The target was a TetR family transcriptional regulator from Bacillales.

Target sequence: MNKSLKNSDKIKETRSRLITKLLPYLRKNGLQSVRMDEIARVTEVSRATLYKYFSTKEEIIGYIVEGFVEYMNEQTASSSLESEESFGIRFQQMFEQSVSLIVYFTEVFLKDLETSYPEWHSRFTEGMQQREEQILAYYQEGIRRGLFHDLNGKILIMQDELLRGMLNVKYLMTNQLTVEQVLTDYYQLKKIQLFKADKLSAIDDALMKPRIEHLTHKVTGSLF

Starting minibinder: RRRRSLSAEEFMKEIYRALFGGDADDDDAELLYRAIFADPDDPDFDDDAEETRELLKELLSGSGSDPDDIRRRIKAVFRRHRRRR

Modelled complex:
């Protein structure tokens, strides 16, 4: 392997590790008042080390937004919809993406992005529009194939915003619910809403169990 | 220096009641408030607040121990905290 390519991979890996430590802090506190000194502290590196990887706060924000756009585009092209089972796999990917969007991109974060970094907000909005178009196409193809109930796709997308109110310390504690219960029950609700009863065998729920466990860990870590 | 609002105090009493079924002792409510809201860098975020937060995370995740056992362990932290004062 080329030495230059190995250095590029190491740089990308380190940038991503720093962002993983930073995102919970940004979700809670927003973007406006956060400074490079504070970012270095939160990511547990010196200022000198941070500047080796990111020259400015705006570069960090851009890296986060582009990472989100890449994550949303990880779904394969139409070839992933060749079988009934592939519709189940895509459903599970879309569910995980919806939970991740809610956890990482809070209302505070998005408002600050719009106010302080309008070009990056536009890039994020383009990614969201592209994802919406892909989801609506997925819904229409499943309806055409007789897999899905004929439901309004935009309403199904908006319904995921309910997770913001449910994945909340006050709501969970006062209703004696857990993150795992909310994710499991909401997954089952979405599944039976979308798939016709005789097509539920297209979904292998065993594949979703470890994903829900992983999502539970991520959500729980961001609650406080 | 601002104090907690009345709505924050009412919220904490509601949370305590949801967890344990009774009314909060003022010290217990204060520790619970710090466990939920204080930054880890805050001098008010002591070892008891940190332990309470980790137990709350375990309780809220749903993948941990028996919920009643977790509640008992939180109450033990509260009792230990009161004795130190």

All structures and binding effects described here came from computation rather than measurement.

## Round 1

The binder received tyrosine in place of Phe11, proline in place of Glu14 and lysine in place of Leu56. The original residues had packed, respectively, against the target's Lys170, Thr174, and Met173 and Phe224. With these replacements, predicted affinity fell sharply, and the starting sequence remained the working design. No reliable binding pose emerged. Proline may have disrupted the first helix, or lysine may have brought charge into a hydrophobic contact.

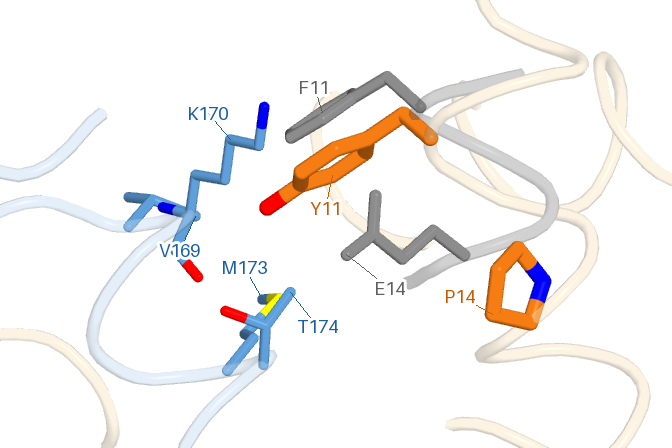
Tyr11 and Pro14, overlaid on the earlier pose near target Val169, Lys170, Met173 and Thr174, with old side chains gray, new ones orange and target residues blue. These views use one predicted model apiece and draw its polar contacts as dashes; the description keeps to bonds found in a majority of the models.

## Round 2

Methionine went in place of Ala29, a second-helix residue without steady target contact. The target was predicted to be engaged about as well as by the working design, which stayed unchanged. Methionine made no lasting contact either.

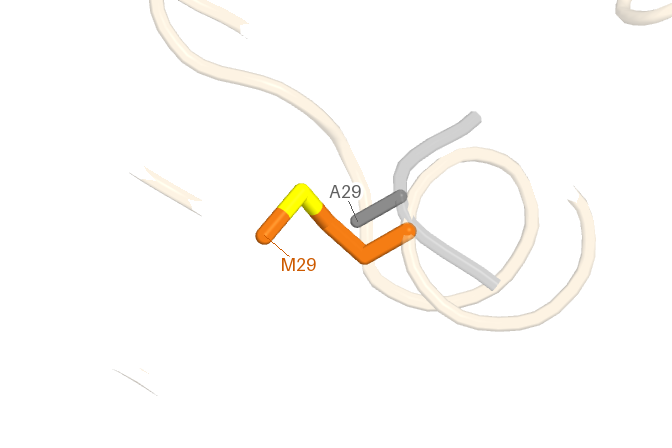
Methionine in place of Ala29, with no target residue close enough to draw.

## Round 3

Glutamine went in place of Glu14, methionine in place of Ile36 and valine in place of Lys57. On the target, Glu14 had touched Thr174, Ile36 Met173 and Phe224, and Lys57 Thr220 and Phe224. The variant was expected to fall short of the working design and was dropped. Gln14 only grazed the target, while Met36 and Val57 kept just Phe224, suggesting that thinner packing was the cost.

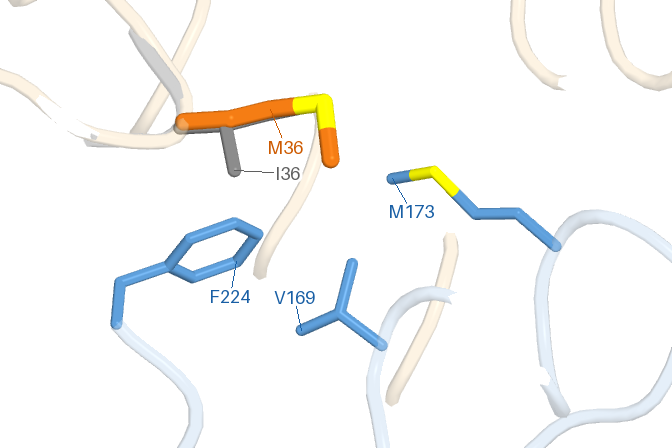
Methionine in place of Ile36, near target Val169, Met173 and Phe224.

## Round 4

Tyrosine went in place of Phe37, which had brushed the target's Lys28. In sum, the prediction was a neutral change, and it was not kept. Tyr37 found no steady partner, so its added hydroxyl apparently contributed little.

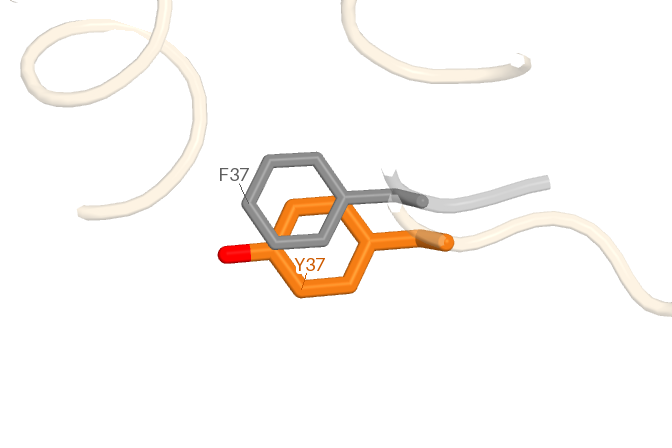
Tyrosine in place of Phe37, with no target residue close enough to draw.

## Round 5

Aspartate went in place of Phe11, which had rested on the target's Lys170. With it installed, the variant was predicted to be a superior binder and became the working design. Asp11 kept the packing and added a salt bridge to Lys170, while the binder's Ile15 and Ala18 gained contacts. Lysine offers both a hydrocarbon stem and a charged tip, and aspartate probably won by using both.

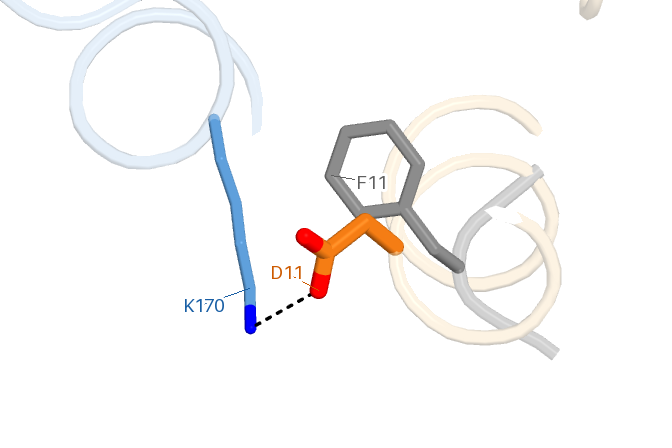
Aspartate in place of Phe11, beside target Lys170.

## Round 6

Tyrosine went in place of Arg53, arginine in place of Lys57 and valine in place of Arg71. Arg53 had packed on the target's Phe224, close to the like charge of Lys28. Lys57 had touched Thr220 and Phe224, and Arg71 nothing steadily. Calculations indicated that the trio strongly disfavored complex formation, so it was discarded. The packing survived and the charge repulsion vanished, leaving the loss unexplained by the contacts.

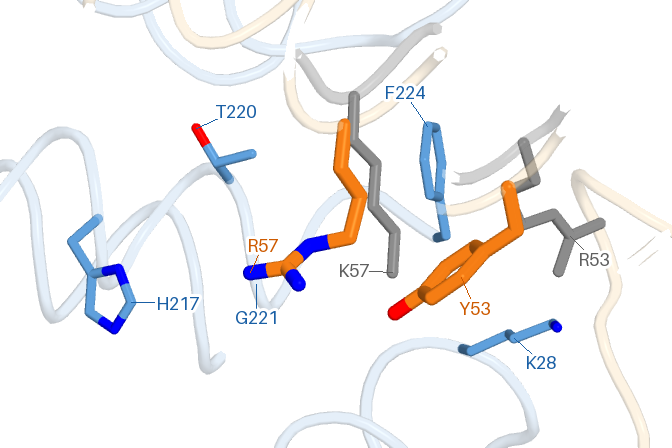
Tyr53 and Arg57, near target Lys28, His217, Thr220, Gly221 and Phe224.

## Round 7

Isoleucine went in place of Ala18, lysine in place of Arg53 and glutamine in place of Leu59. These had lain against the target's Thr174, Phe224 and, lightly, Thr178, respectively. Modelled affinity fell steeply, and the working design stood. The same contacts persisted, offering no clear cause.

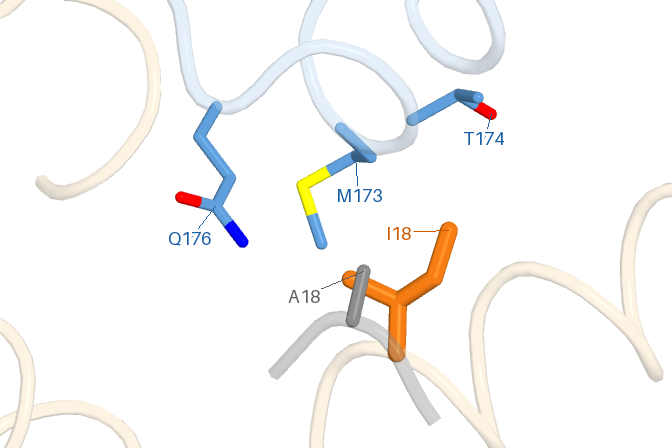
Isoleucine in place of Ala18, near target Met173, Thr174 and Gln176.

## Round 8

Serine went in place of Asp39, threonine in place of Leu56 and glycine in place of Ser63. Leu56 had packed on the target's Met173 and Phe224, while the two loop residues had skimmed Lys28 and Glu180. The target was predicted to be engaged less well, and nothing was retained. Thr56 reached both partners but, being smaller and more polar, may have fitted them poorly. The binder's Leu60 also lost target Leu223.

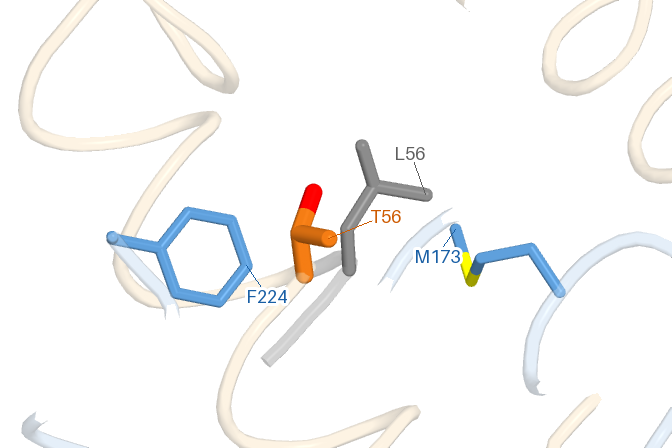
Threonine in place of Leu56, near target Met173 and Phe224.

## Round 9

Glutamate went in place of Ala18, histidine in place of Arg53 and proline in place of Arg71. The first two had touched the target's Thr174 and Phe224, and the third had no steady partner. The variant was expected to fall far short of the working design and was set aside. Glu18 actually gained a hydrogen bond to target Gln176, and His53 kept Phe224. Proline may have disturbed the fourth helix, although this was also the third large loss involving Arg53.

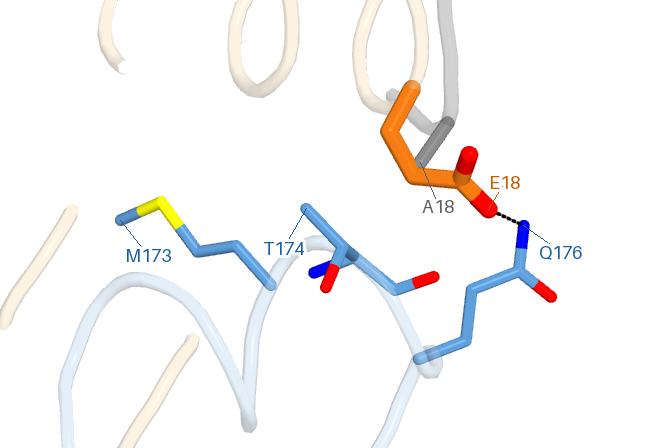
Glutamate in place of Ala18, near target Met173, Thr174 and Gln176.

## Round 10

Leucine went in place of Arg4, tyrosine in place of Phe37 and arginine in place of Ser63. Only Ser63 had touched the target, faintly, at Glu180. The computed result was an improvement, and all three joined the working design. Leu4 made no steady contact, Tyr37 formed a backbone hydrogen bond with target Lys28, and Arg63 packed on Thr216. The binder's Asp39 also gained a salt bridge to target Arg41. Tyr37 alone had been neutral earlier, making the long reach of Arg63 a plausible but unproven explanation.

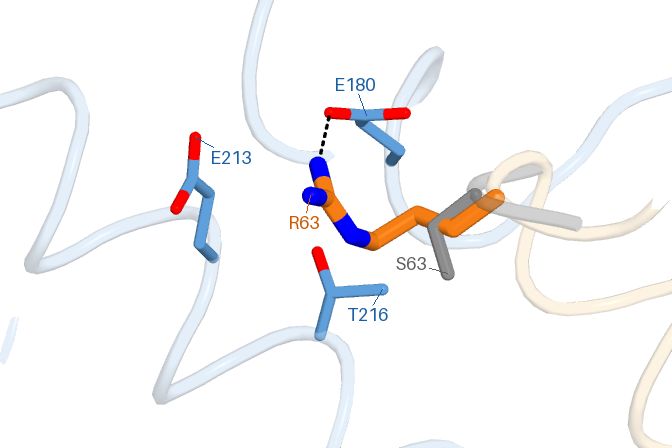
Arginine in place of Ser63, near target Glu180, Glu213 and Thr216.

## Round 11

Arginine went in place of Ala35, tyrosine in place of Arg53 and glutamate in place of Arg63. Ala35 had grazed the target's Phe224, Arg53 had packed on it, and Arg63 had rested on Thr216. The variant was predicted to be a far inferior binder and was dropped. Arg35 made no steady contact, and Tyr53 kept Phe224. Glu63 hydrogen-bonded to target His217, but its negative charge probably suited nearby Glu180 and Glu213 poorly.

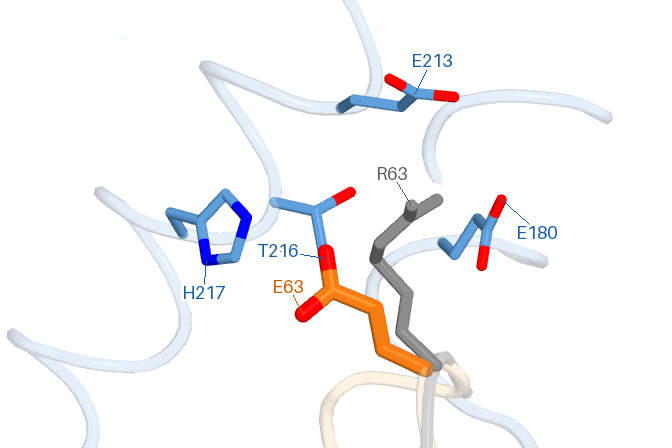
Glutamate in place of Arg63, near target Glu180, Glu213, Thr216 and His217.

## Round 12

Arginine went in place of Glu14, valine in place of Ile36 and tyrosine in place of Leu56. Glu14 had paired with the target's Lys170 and touched Thr174. Ile36 had packed on Val169, and Leu56 on Met173 and Phe224. Calculations indicated that this combination heavily disfavored the complex, and it was not adopted. The packing partners remained, but Arg14 lost the salt bridge. Charge reversal beside Lys170 was a likely cost, perhaps compounded by the bulk of Tyr56.

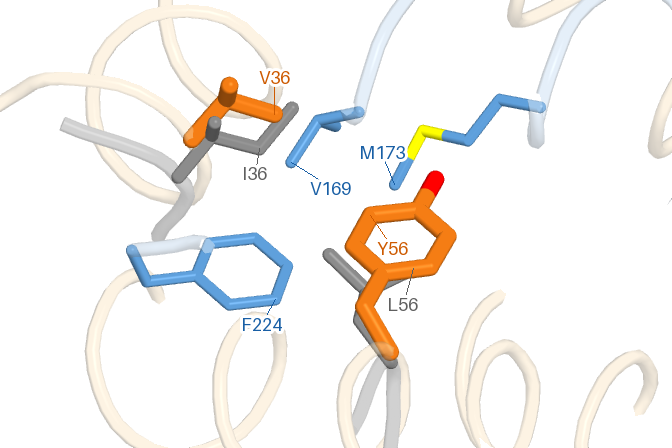
Val36 and Tyr56, near target Val169, Met173 and Phe224.

## Round 13

Asparagine went in place of Leu19, proline in place of Asp66 and lysine in place of Arg71. None of the three had made steady target contact. Predicted affinity rose, and the variant became the working design. Asn19 packed on the target's Met173 and hydrogen-bonded to its backbone and to Gln176. Lys71 also bonded to Gln176, while Pro66 had no steady partner. These new hydrogen bonds probably helped, though no replacement was tested alone.

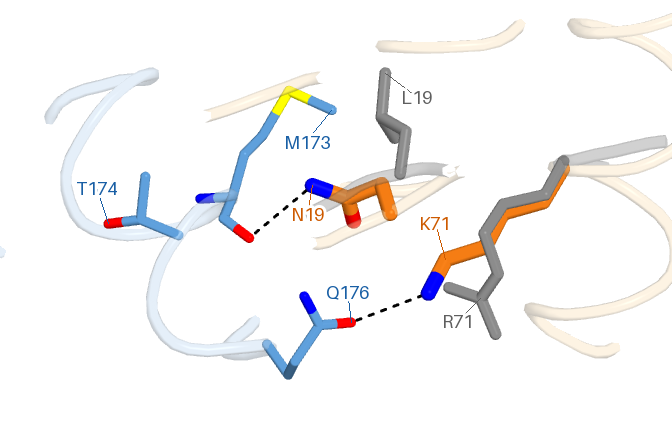
Asn19 and Lys71, near target Met173, Thr174 and Gln176.

## Round 14

Threonine went in place of Ser5, a loop residue with no steady partner. The target was predicted to be engaged about equally well, so serine stayed. Thr5 likewise remained outside the interface.

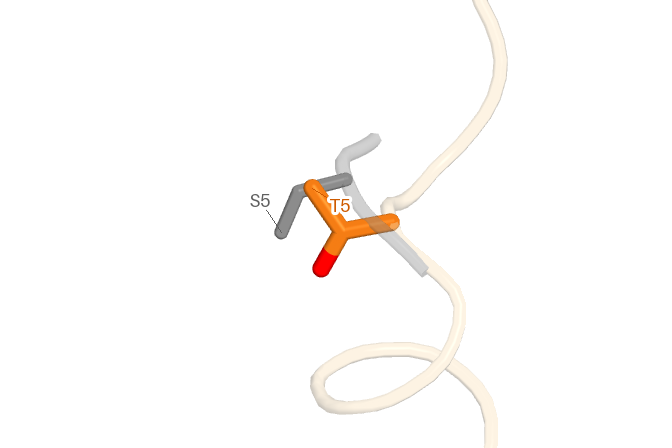
Threonine in place of Ser5, with no target residue close enough to draw.

## Round 15

Tyrosine went in place of Asp11, glutamate in place of Asp41 and lysine in place of Arg63. All three had formed salt bridges in the working design: Asp11 with target Lys170, Asp41 with target Arg41, and Arg63 with target Glu180 and Glu213. The variant was expected to bind more weakly and was discarded. Only the bridge to Glu213 survived. The lost pairings probably mattered, and showed that conserving a charge need not conserve its contacts.

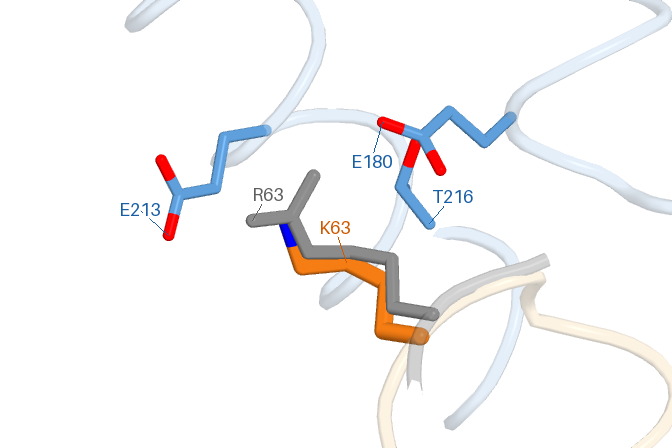
Lysine in place of Arg63, near target Glu180, Glu213 and Thr216.

## Round 16

Aspartate went in place of Glu14, valine in place of Ala35 and tryptophan in place of Leu59. Glu14 had engaged the target's Lys170 and Thr174, while Ala35 had brushed Phe224, and Leu59 Met173 and Thr178. The prediction amounted to a setback, leaving the working design intact. Val35 and Trp59 remained marginal, and Asp14, probably too short, lost both partners.

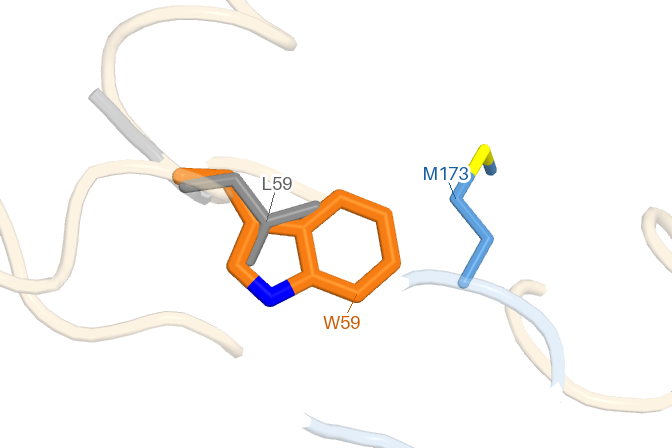
Tryptophan in place of Leu59, near target Met173.

## Round 17

Histidine went in place of Ala35, aspartate in place of Leu56 and glutamate in place of Lys71. Ala35 had skimmed the target's Phe224, Leu56 had packed on Met173 and Phe224, and Lys71 had bonded to Gln176. The variant was predicted to be a much poorer binder and was dropped. It yielded no dependable pose, plausibly because burying a carboxylate against hydrophobic side chains is costly.

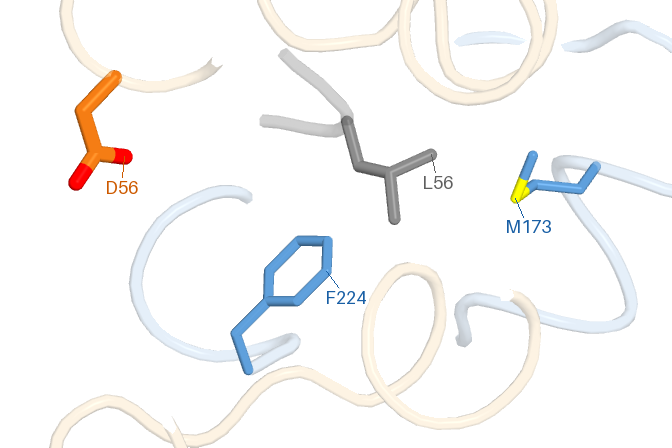
Aspartate in place of Leu56, overlaid on the earlier pose near target Met173 and Phe224.

## What the predictions favored

The best design came from round 13 and was predicted to bind far better than the start. It carried Leu4, Asp11, Asn19, Tyr37, Arg63, Pro66 and Lys71.

Final sequence: RRRLSLSAEEDMKEIYRANFGGDADDDDAELLYRAIYADPDDPDFDDDAEETRELLKELLSGRGSPPDDIKRRIKAVFRRHRRRR

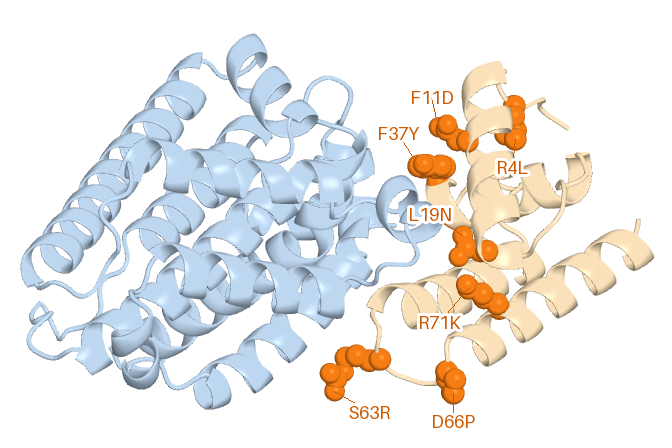
The final complex, with the target pale blue, the binder pale orange and side chains differing from the start as orange spheres.

The predictions favored a hydrophobic center, with the binder's Ile15, Ile36, Leu56 and Leu60 covering target Val169, Met173, Leu223 and Phe224. Binder Arg53 and Lys57 added packing on Phe224, while Leu60 and Ser61 made backbone hydrogen bonds with target Val179 and Glu180.

Around that center, they favored complementary polar side chains: Asp11 and Glu14 for target Lys170, Asp41 for target Arg41, Arg63 for target Glu180 and Glu213, and Asn19 and Lys71 for target Gln176.

They discouraged charged, polar or bulkier residues at binder position 56, shortening or removing the acid at 14, a negative charge at 63, enlarging Ala18, and replacing Arg53 despite its proximity to target Lys28. Each of these warnings came from combined replacements, so none established the cost of a single change.